Q: What surface does this nanobody cover on its target, a DUF3219 domain-containing protein from Bacillaceae?

Target: MSEQVIINGYTIETESLNERKAPETNQLILELQFKVKHEDYHEVTTLLYKNDFTVEVPTRGIKCNANISNYSTSVTNLYEKDSVGTFKLELIEK

Starting binder: QWQLVESGGGLVQAGGSLRLSCTASGFGFRIDNAGWYRQTAGNEREWVAFIDSRSRTDYADSVKGRFTISRDNAKNTVYLQMNSLKPEDTAVYYCAADLLYDGIANMYWGQGTPVTVSS

Modelled complex:
């Protein structure tokens, strides 16, 4: 069963979703992994580069404002036809 | 040692132009996606422009029509051409990019390059 994370109105179906608290500040940290098809790469990367988010996780009752604290992808040519990228994203509550 | 290095900032009169450069260093690193941001004292860093690996672009409303992001993959460099500059464009400008190495891309930030637009 996947959980949804909604970032600025864009819905992500996660493969994994973990939450924790930043050790000194007690800020919420969300760690998520998800797949992105090549047709969605531009929309997703444009969204992430804005780096100013309203984040909702309905299954957990979470709604917060956040920035990216860590971000990586595992596919080198995300714009090749039929490619699927794995995005690993860490968000930290403002 | 910075993996991304910005250059081209400086002092310019209102109505003038500047071109910023952001170059990825390090053998084997390649820019995938990139963006430009700016920050004034006491404020959060504001997104300005984005370019993907296929050179598709997006811009903040405040700079549309005045700023152009572009890239030169042979030089591993992203540019921000800033035209019709206004005093409110005064900020430290930062580049961020996904740097691809050995099949994995991670986001890196540059050190920043200050831009001052005098009235």
């Amino acid at each position: 069963m996947s959980e949804q994370v909604i970032i600025n109105g864009y819905t992500i179906e996660t493969e994994s979703l973990n939450e924790r608290k930043a050790p000194e500040t007690n800020q919420l940290i969300l760690e998520l992994q998800f797949k992105v098809k090549h047709e969605d790469y531009h929309e997703v990367t444009t969204l992430l580069y804005k780096n100013d988010f309203t984040v909702e996780v309905p299954t957990r009752g979470i709604k917060c404002n956040a920035n990216i604290s860590n971000y990586s992808t595992s596919v080198t040519n995300l714009y090749e036809k039929d490619s699927v990228g794995t995005f690993k994203l860490e968000l930290i509550e403002k | 040692q910075w993996q991304l290095v910005e250059s081209g900032g400086g002092l310019v009169q209102a109505g003038g132009s500047l071109r910023l450069s952001c170059t990825a260093s390090g053998f084997g690193f390649r820019i995938d996606n990139a963006g430009w941001y700016r920050q004034t004292a006491g404020n959060e860093r504001e997104w300005v422009a984005f370019i993907d690996s296929r050179s598709r672009t997006d811009y903040a409303d405040s700079v549309k029509g005045r700023f152009t992001i572009s890239r030169d993959n042979a030089k591993n460099t992203v540019y921000l051409q800033m035209n019709s500059l206004k005093p409110e464009d005064t900020a430290v400008y930062y580049c961020a990019a996904d740097l691809l190495y050995d099949g994995i891309a991670n986001m890196y930030w540059g050190q920043g390059t200050p831009v001052t637009v005098s009235s």

A: It covers a helical face bearing target H42, T45, T46 and Y49, plus a strand around Y71. All structures and outcomes here are model predictions, not experimental results. Numbering is sequential along each chain, not by an antibody scheme.

Q: In CDR1, D32 grazes target L78, while N33 touches target T45 and Y49. Would binding suffer with D32F+N33D?

A: Yes, predicted binding suffers. F32 meets target Y41, V75, L78 and Y79, while D33 hydrogen-bonds to Y41 but leaves T45. These contacts do not readily explain the decline.

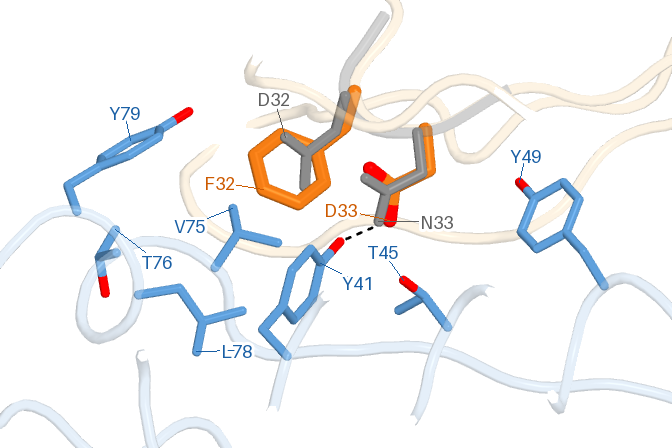
D32F+N33D near target Y41, Y49 and L78, with old side chains gray, new ones orange and target residues blue. These views use one predicted model apiece and draw its polar contacts as dashes; only those that persist from model to model count as bonds in the text.

Q: In CDR3, A96 grazes target Y49, and M107 rests against target Y49 and Y71. Is A96W+M107A worth pursuing?

A: No, it is predicted to bind far worse, with no reliable placement. Tryptophan may crowd the site, or alanine may leave the tyrosines uncovered.

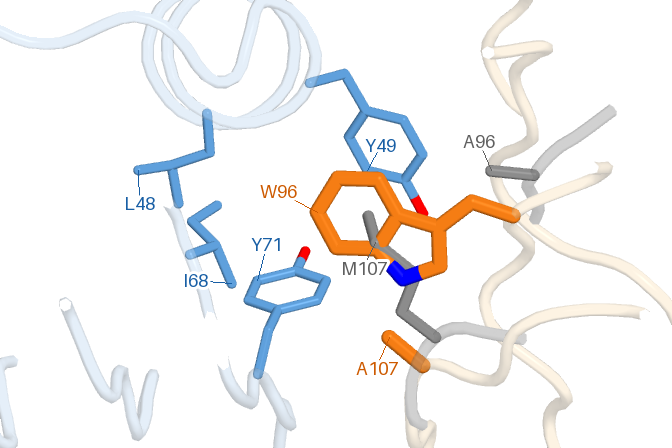
A96W+M107A near target Y49 and Y71.

Q: F50 in CDR2 spans target H42, T45, T46 and Y49; A105 in CDR3 pairs backbones with target T73. Does F50T+A105S favour or disfavour complex formation?

A: It is strongly disfavoured in the model, and no convincing complex emerges. Losing the broad ring is a plausible cause, though the changes are not separated.

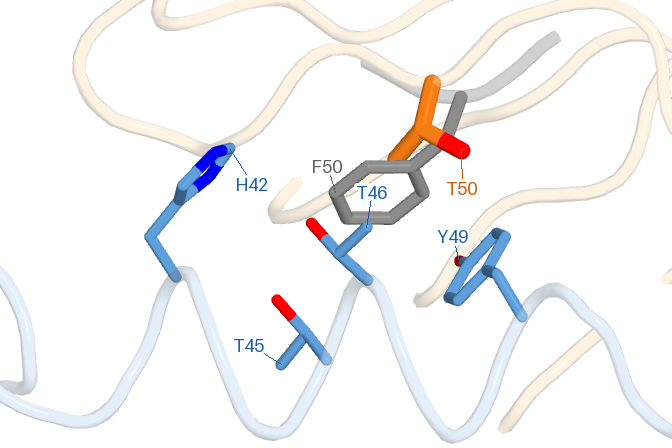
F50T near target H42, T45, T46 and Y49.

Q: S53 in CDR2 has no steady contact, and N106 in CDR3 skims target Y71 and S72. Where does S53Y+N106P stand against the best design so far?

A: About level in predicted binding. Y53 reaches target Y41 and Y79, and binder D32 and N33 hydrogen-bond to Y41, but the added contacts bring no clear benefit.

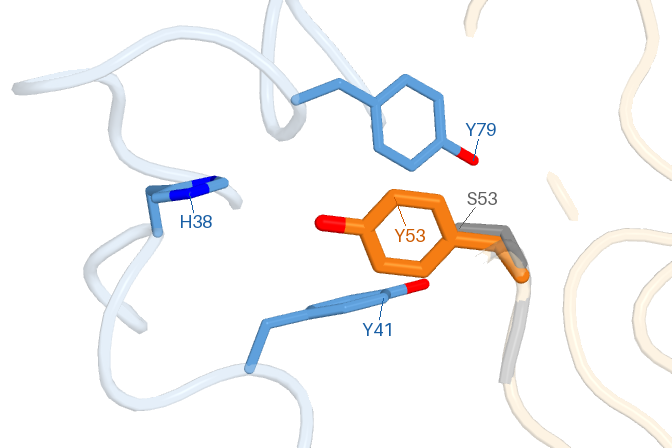
S53Y near target Y41 and Y79.

Q: G103 in CDR3 brushes target T73 through T76, near binder A105's backbone bond. Is G103P+A105M better, worse or the same?

A: Worse, by prediction. P103 brushes only target T76, and M105 touches T73 without the backbone bond. The loop may no longer align with the target strand.

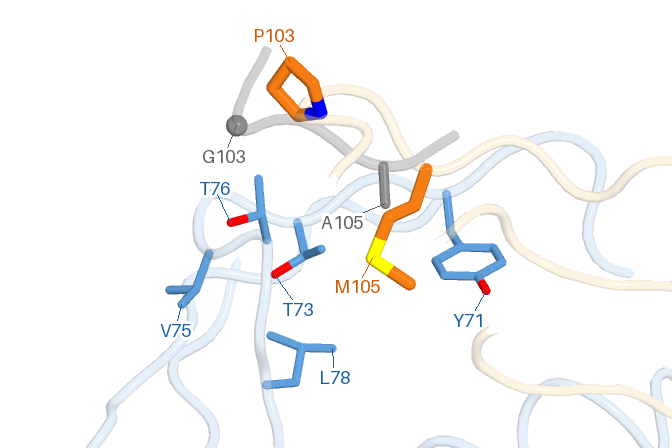
G103P+A105M near target T73 and T76.

Q: Binder D52 in CDR2 hydrogen-bonds to target H42, and M107 covers target Y49 and Y71. Would binding suffer with D52R+M107I?

A: Yes, severely in the model, which finds no dependable arrangement. A long, positive arginine may not suit the histidine, or branched isoleucine may fit the tyrosines poorly.

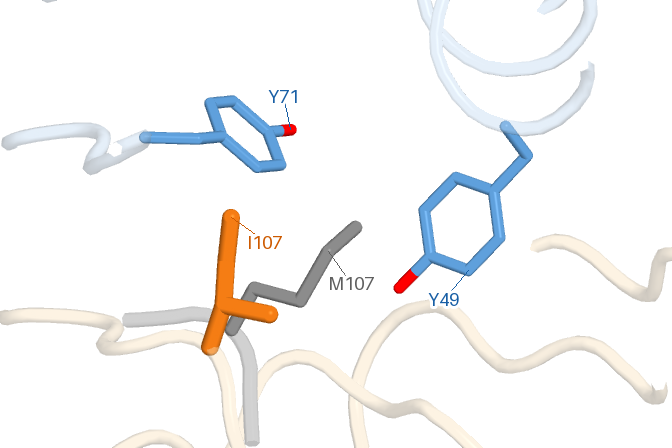
M107I laid onto the earlier design's pose, near target Y49 and Y71.

Q: R30 in CDR1 lacks steady contacts, whereas D98 in CDR3 hydrogen-bonds to target Y49 and Y71. Is R30T+D98L worth pursuing?

A: No, expected binding is far worse, and the placement is uncertain. Leucine's side chain cannot form hydrogen bonds, which may contribute.

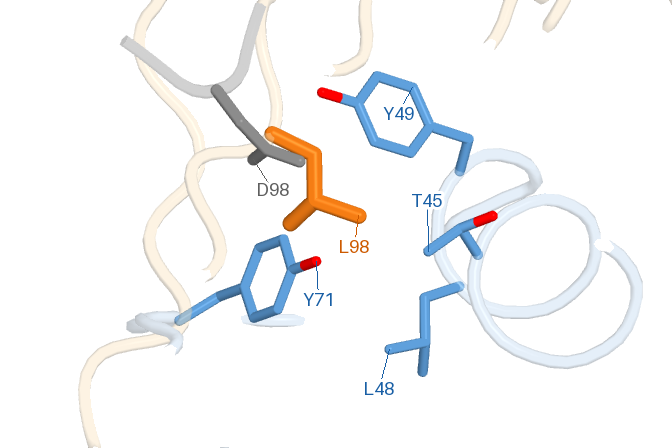
D98L laid onto the earlier design's pose, near target Y49 and Y71.

Q: D58 in CDR2 touches target T46, while binder N33 and M107 both meet target Y49. Does N33D+D58E+M107F favour or disfavour the complex?

A: Neither; predicted binding is about unchanged. E58 adds a hydrogen bond to target H42 and F107 a backbone bond to target Y71, while D33 leaves target T45. Gains and losses may cancel.

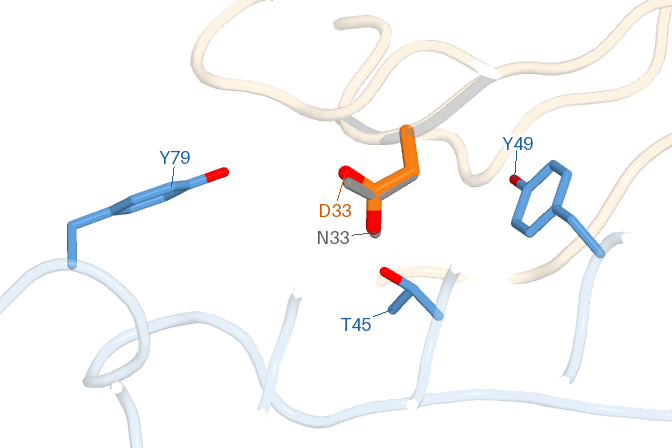
N33D near target T45 and Y49.

Q: F50 lies across the target helix, and A97 in CDR3 grazes target Y49. Where does F50V+A97L stand?

A: Behind the best design so far, in the prediction. V50 keeps target T46 and Y49 but loses H42 and T45, and binder D98 loses its backbone bond to Y49. Thinner helix coverage may outweigh new CDR1 bonds to target Y41.

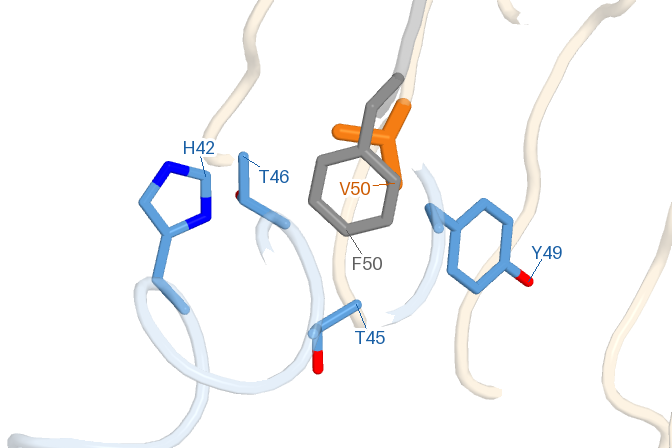
F50V near target H42, T45, T46 and Y49.

Q: Binder N33 bonds to target Y49, which binder A96 and A97 only brush. Is N33D+A96L+A97R better, worse or the same?

A: Far worse, as modelled, with no trustworthy complex. Larger side chains at the base of CDR3 may disturb its shape.

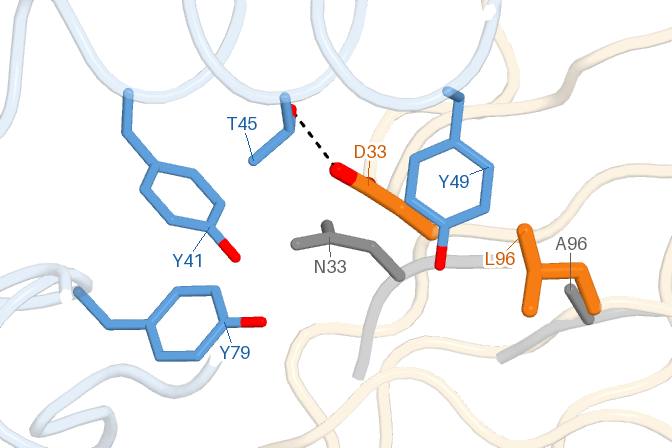
N33D+A96L near target Y41 and Y49.

Q: Binder S53 has no steady partner, and D58 touches target T46. Would binding suffer with S53F+D58E?

A: No, predicted binding improves, making this mutant the best design so far. F53 lies against target Y41 and Y79, E58 hydrogen-bonds to target H42, and CDR1 gains bonds to both tyrosines. Aromatic packing and glutamate's longer reach may help, although similar contacts brought no gain in earlier combinations.

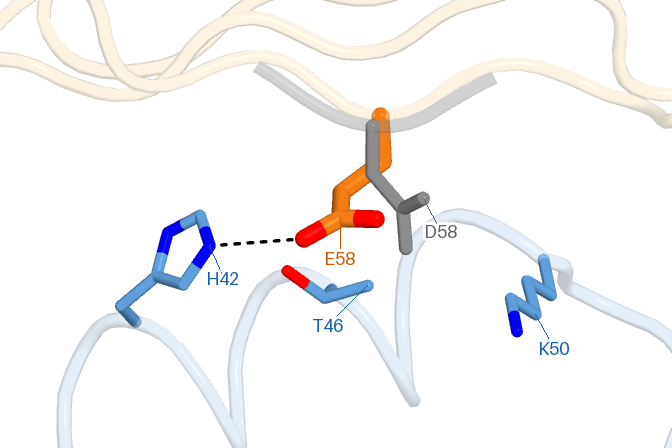
D58E near target H42 and T46.

Q: With S53F+D58E carried forward, F50 still spans the target helix and A97 grazes target Y49. Is F50S+A97I worth pursuing?

A: No, it is predicted to bind far worse and cannot be placed reliably. As before, shrinking binder position 50 may remove important packing.

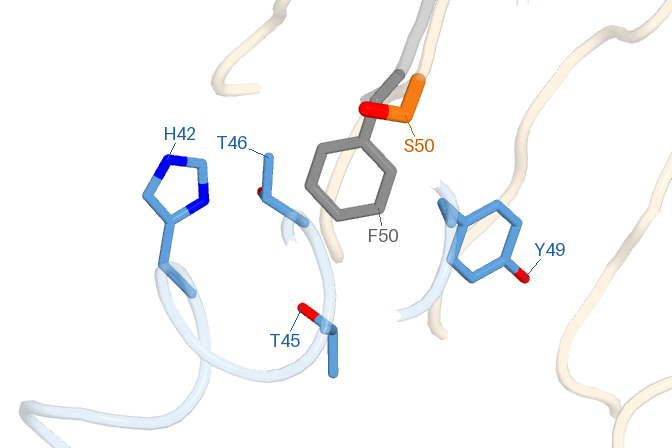
F50S near target H42, T45, T46 and Y49.

Q: Binder N33 now touches target Y41, T45 and Y49; binder D98 and M107 both engage target Y49 and Y71. Does N33D+D98T+M107F favour or disfavour the complex?

A: It is favoured in the prediction, and all three changes stay. T98 keeps hydrogen bonds to target Y49, though not Y71, and F107 extends to target I68. A small polar residue beside a larger ring may suit this patch, but no single change can take the credit.

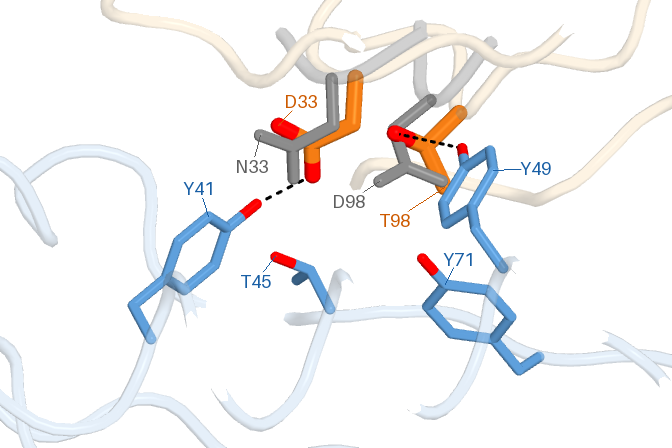
N33D+D98T near target Y41, Y49 and Y71.

Q: In CDR1, F29 has no steady contact and D32 hydrogen-bonds to target Y41. Where does F29Y+D32F stand?

A: Ahead in predicted binding, so it becomes the best design so far. Y29 finds no steady partner, F32 nestles against target Y41, V75 and L78, and binder G103 pairs backbones with V75. The ring plausibly suits this hydrophobic patch, though its earlier setback alongside N33D suggests that context matters.

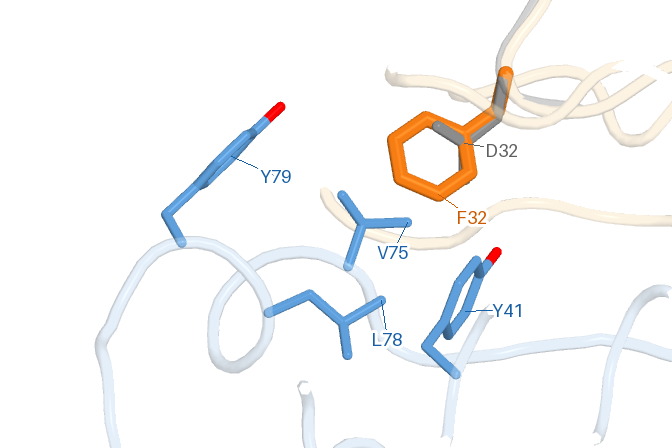
D32F near target Y41, V75 and L78.

Q: R56 in CDR2 touches target H42, A97 grazes target Y49, and F107 covers target Y49, I68 and Y71. Is R56H+A97T+F107L better, worse or the same?

A: Worse, by prediction. H56 and T97 keep similar contacts, but L107 loses target Y49 and I68, suggesting that leucine fills less of this site.

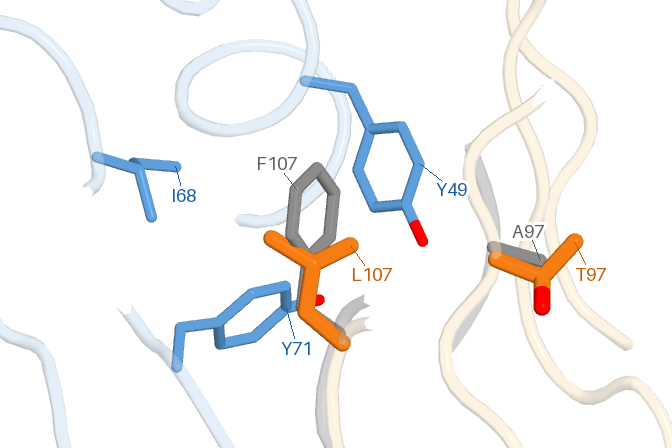
A97T+F107L near target Y49, I68 and Y71.

Q: F50 covers the target helix, and E58 hydrogen-bonds to target H42. Would binding suffer with F50W+E58K?

A: Yes, predicted binding falls sharply. W50 touches the same residues, but K58 loses the bond to target H42, and binder D52 stops packing against it. Extra bulk, reversed charge or both may be responsible.

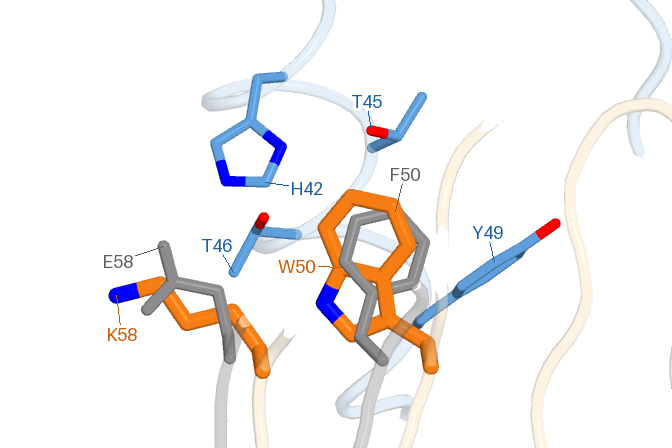
F50W+E58K near target H42, T46 and Y49.

Q: F32 contacts target Y41, V75 and L78, and F107 contacts target Y49, I68 and Y71. Is F32Y+F107V worth pursuing?

A: No, modelled binding is far worse. Y32 trades target Y41 and L78 for Y79, while V107 keeps only target Y71, without the backbone bond. Both hydrophobic patches probably fit less well.

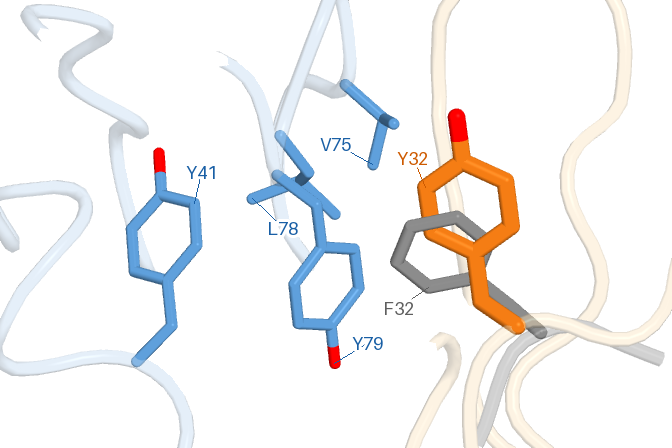
F32Y near target Y41, V75, L78 and Y79.

Q: Which design is best overall?

A: The one carrying F29Y+D32F+N33D+S53F+D58E+D98T+M107F. It is predicted to bind far better than the start, with a confidently modelled interface.

Final binder: QWQLVESGGGLVQAGGSLRLSCTASGFGYRIFDAGWYRQTAGNEREWVAFIDFRSRTEYADSVKGRFTISRDNAKNTVYLQMNSLKPEDTAVYYCAATLLYDGIANFYWGQGTPVTVSS

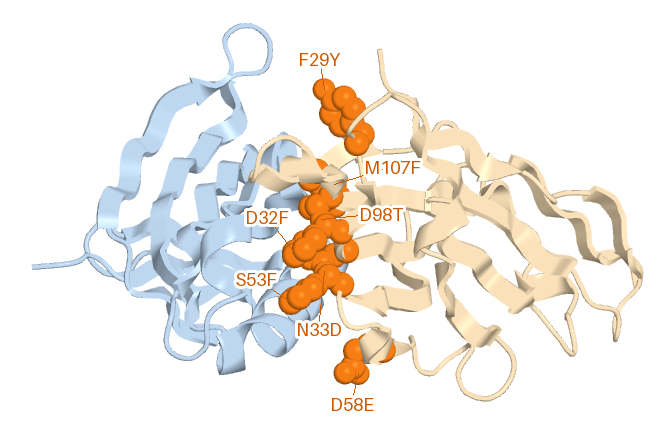
The whole final complex, with the target pale blue, the binder pale orange and side chains that differ from the start as orange spheres.

Q: What does this target want from a binder?

A: The predictions favour phenylalanine at four binder positions: 50 across the target helix, 107 against target Y49, I68 and Y71, 32 against target Y41, V75 and L78, and 53 beside target Y41. They favour polar partners around those rings, with binder D52 and E58 bonding to target H42, D33 to target Y41 and T98 to target Y49. The CDR3 backbone pairs with target Y71, T73 and V75.

They disfavour mutants that replace binder F50, put alanine or a branched aliphatic residue at 107, enlarge 96 or 97, or bring positive charge to 52 or 58, as well as those with leucine at 98 or proline at 103. Because the changes come in combinations, each single-position preference remains an inference.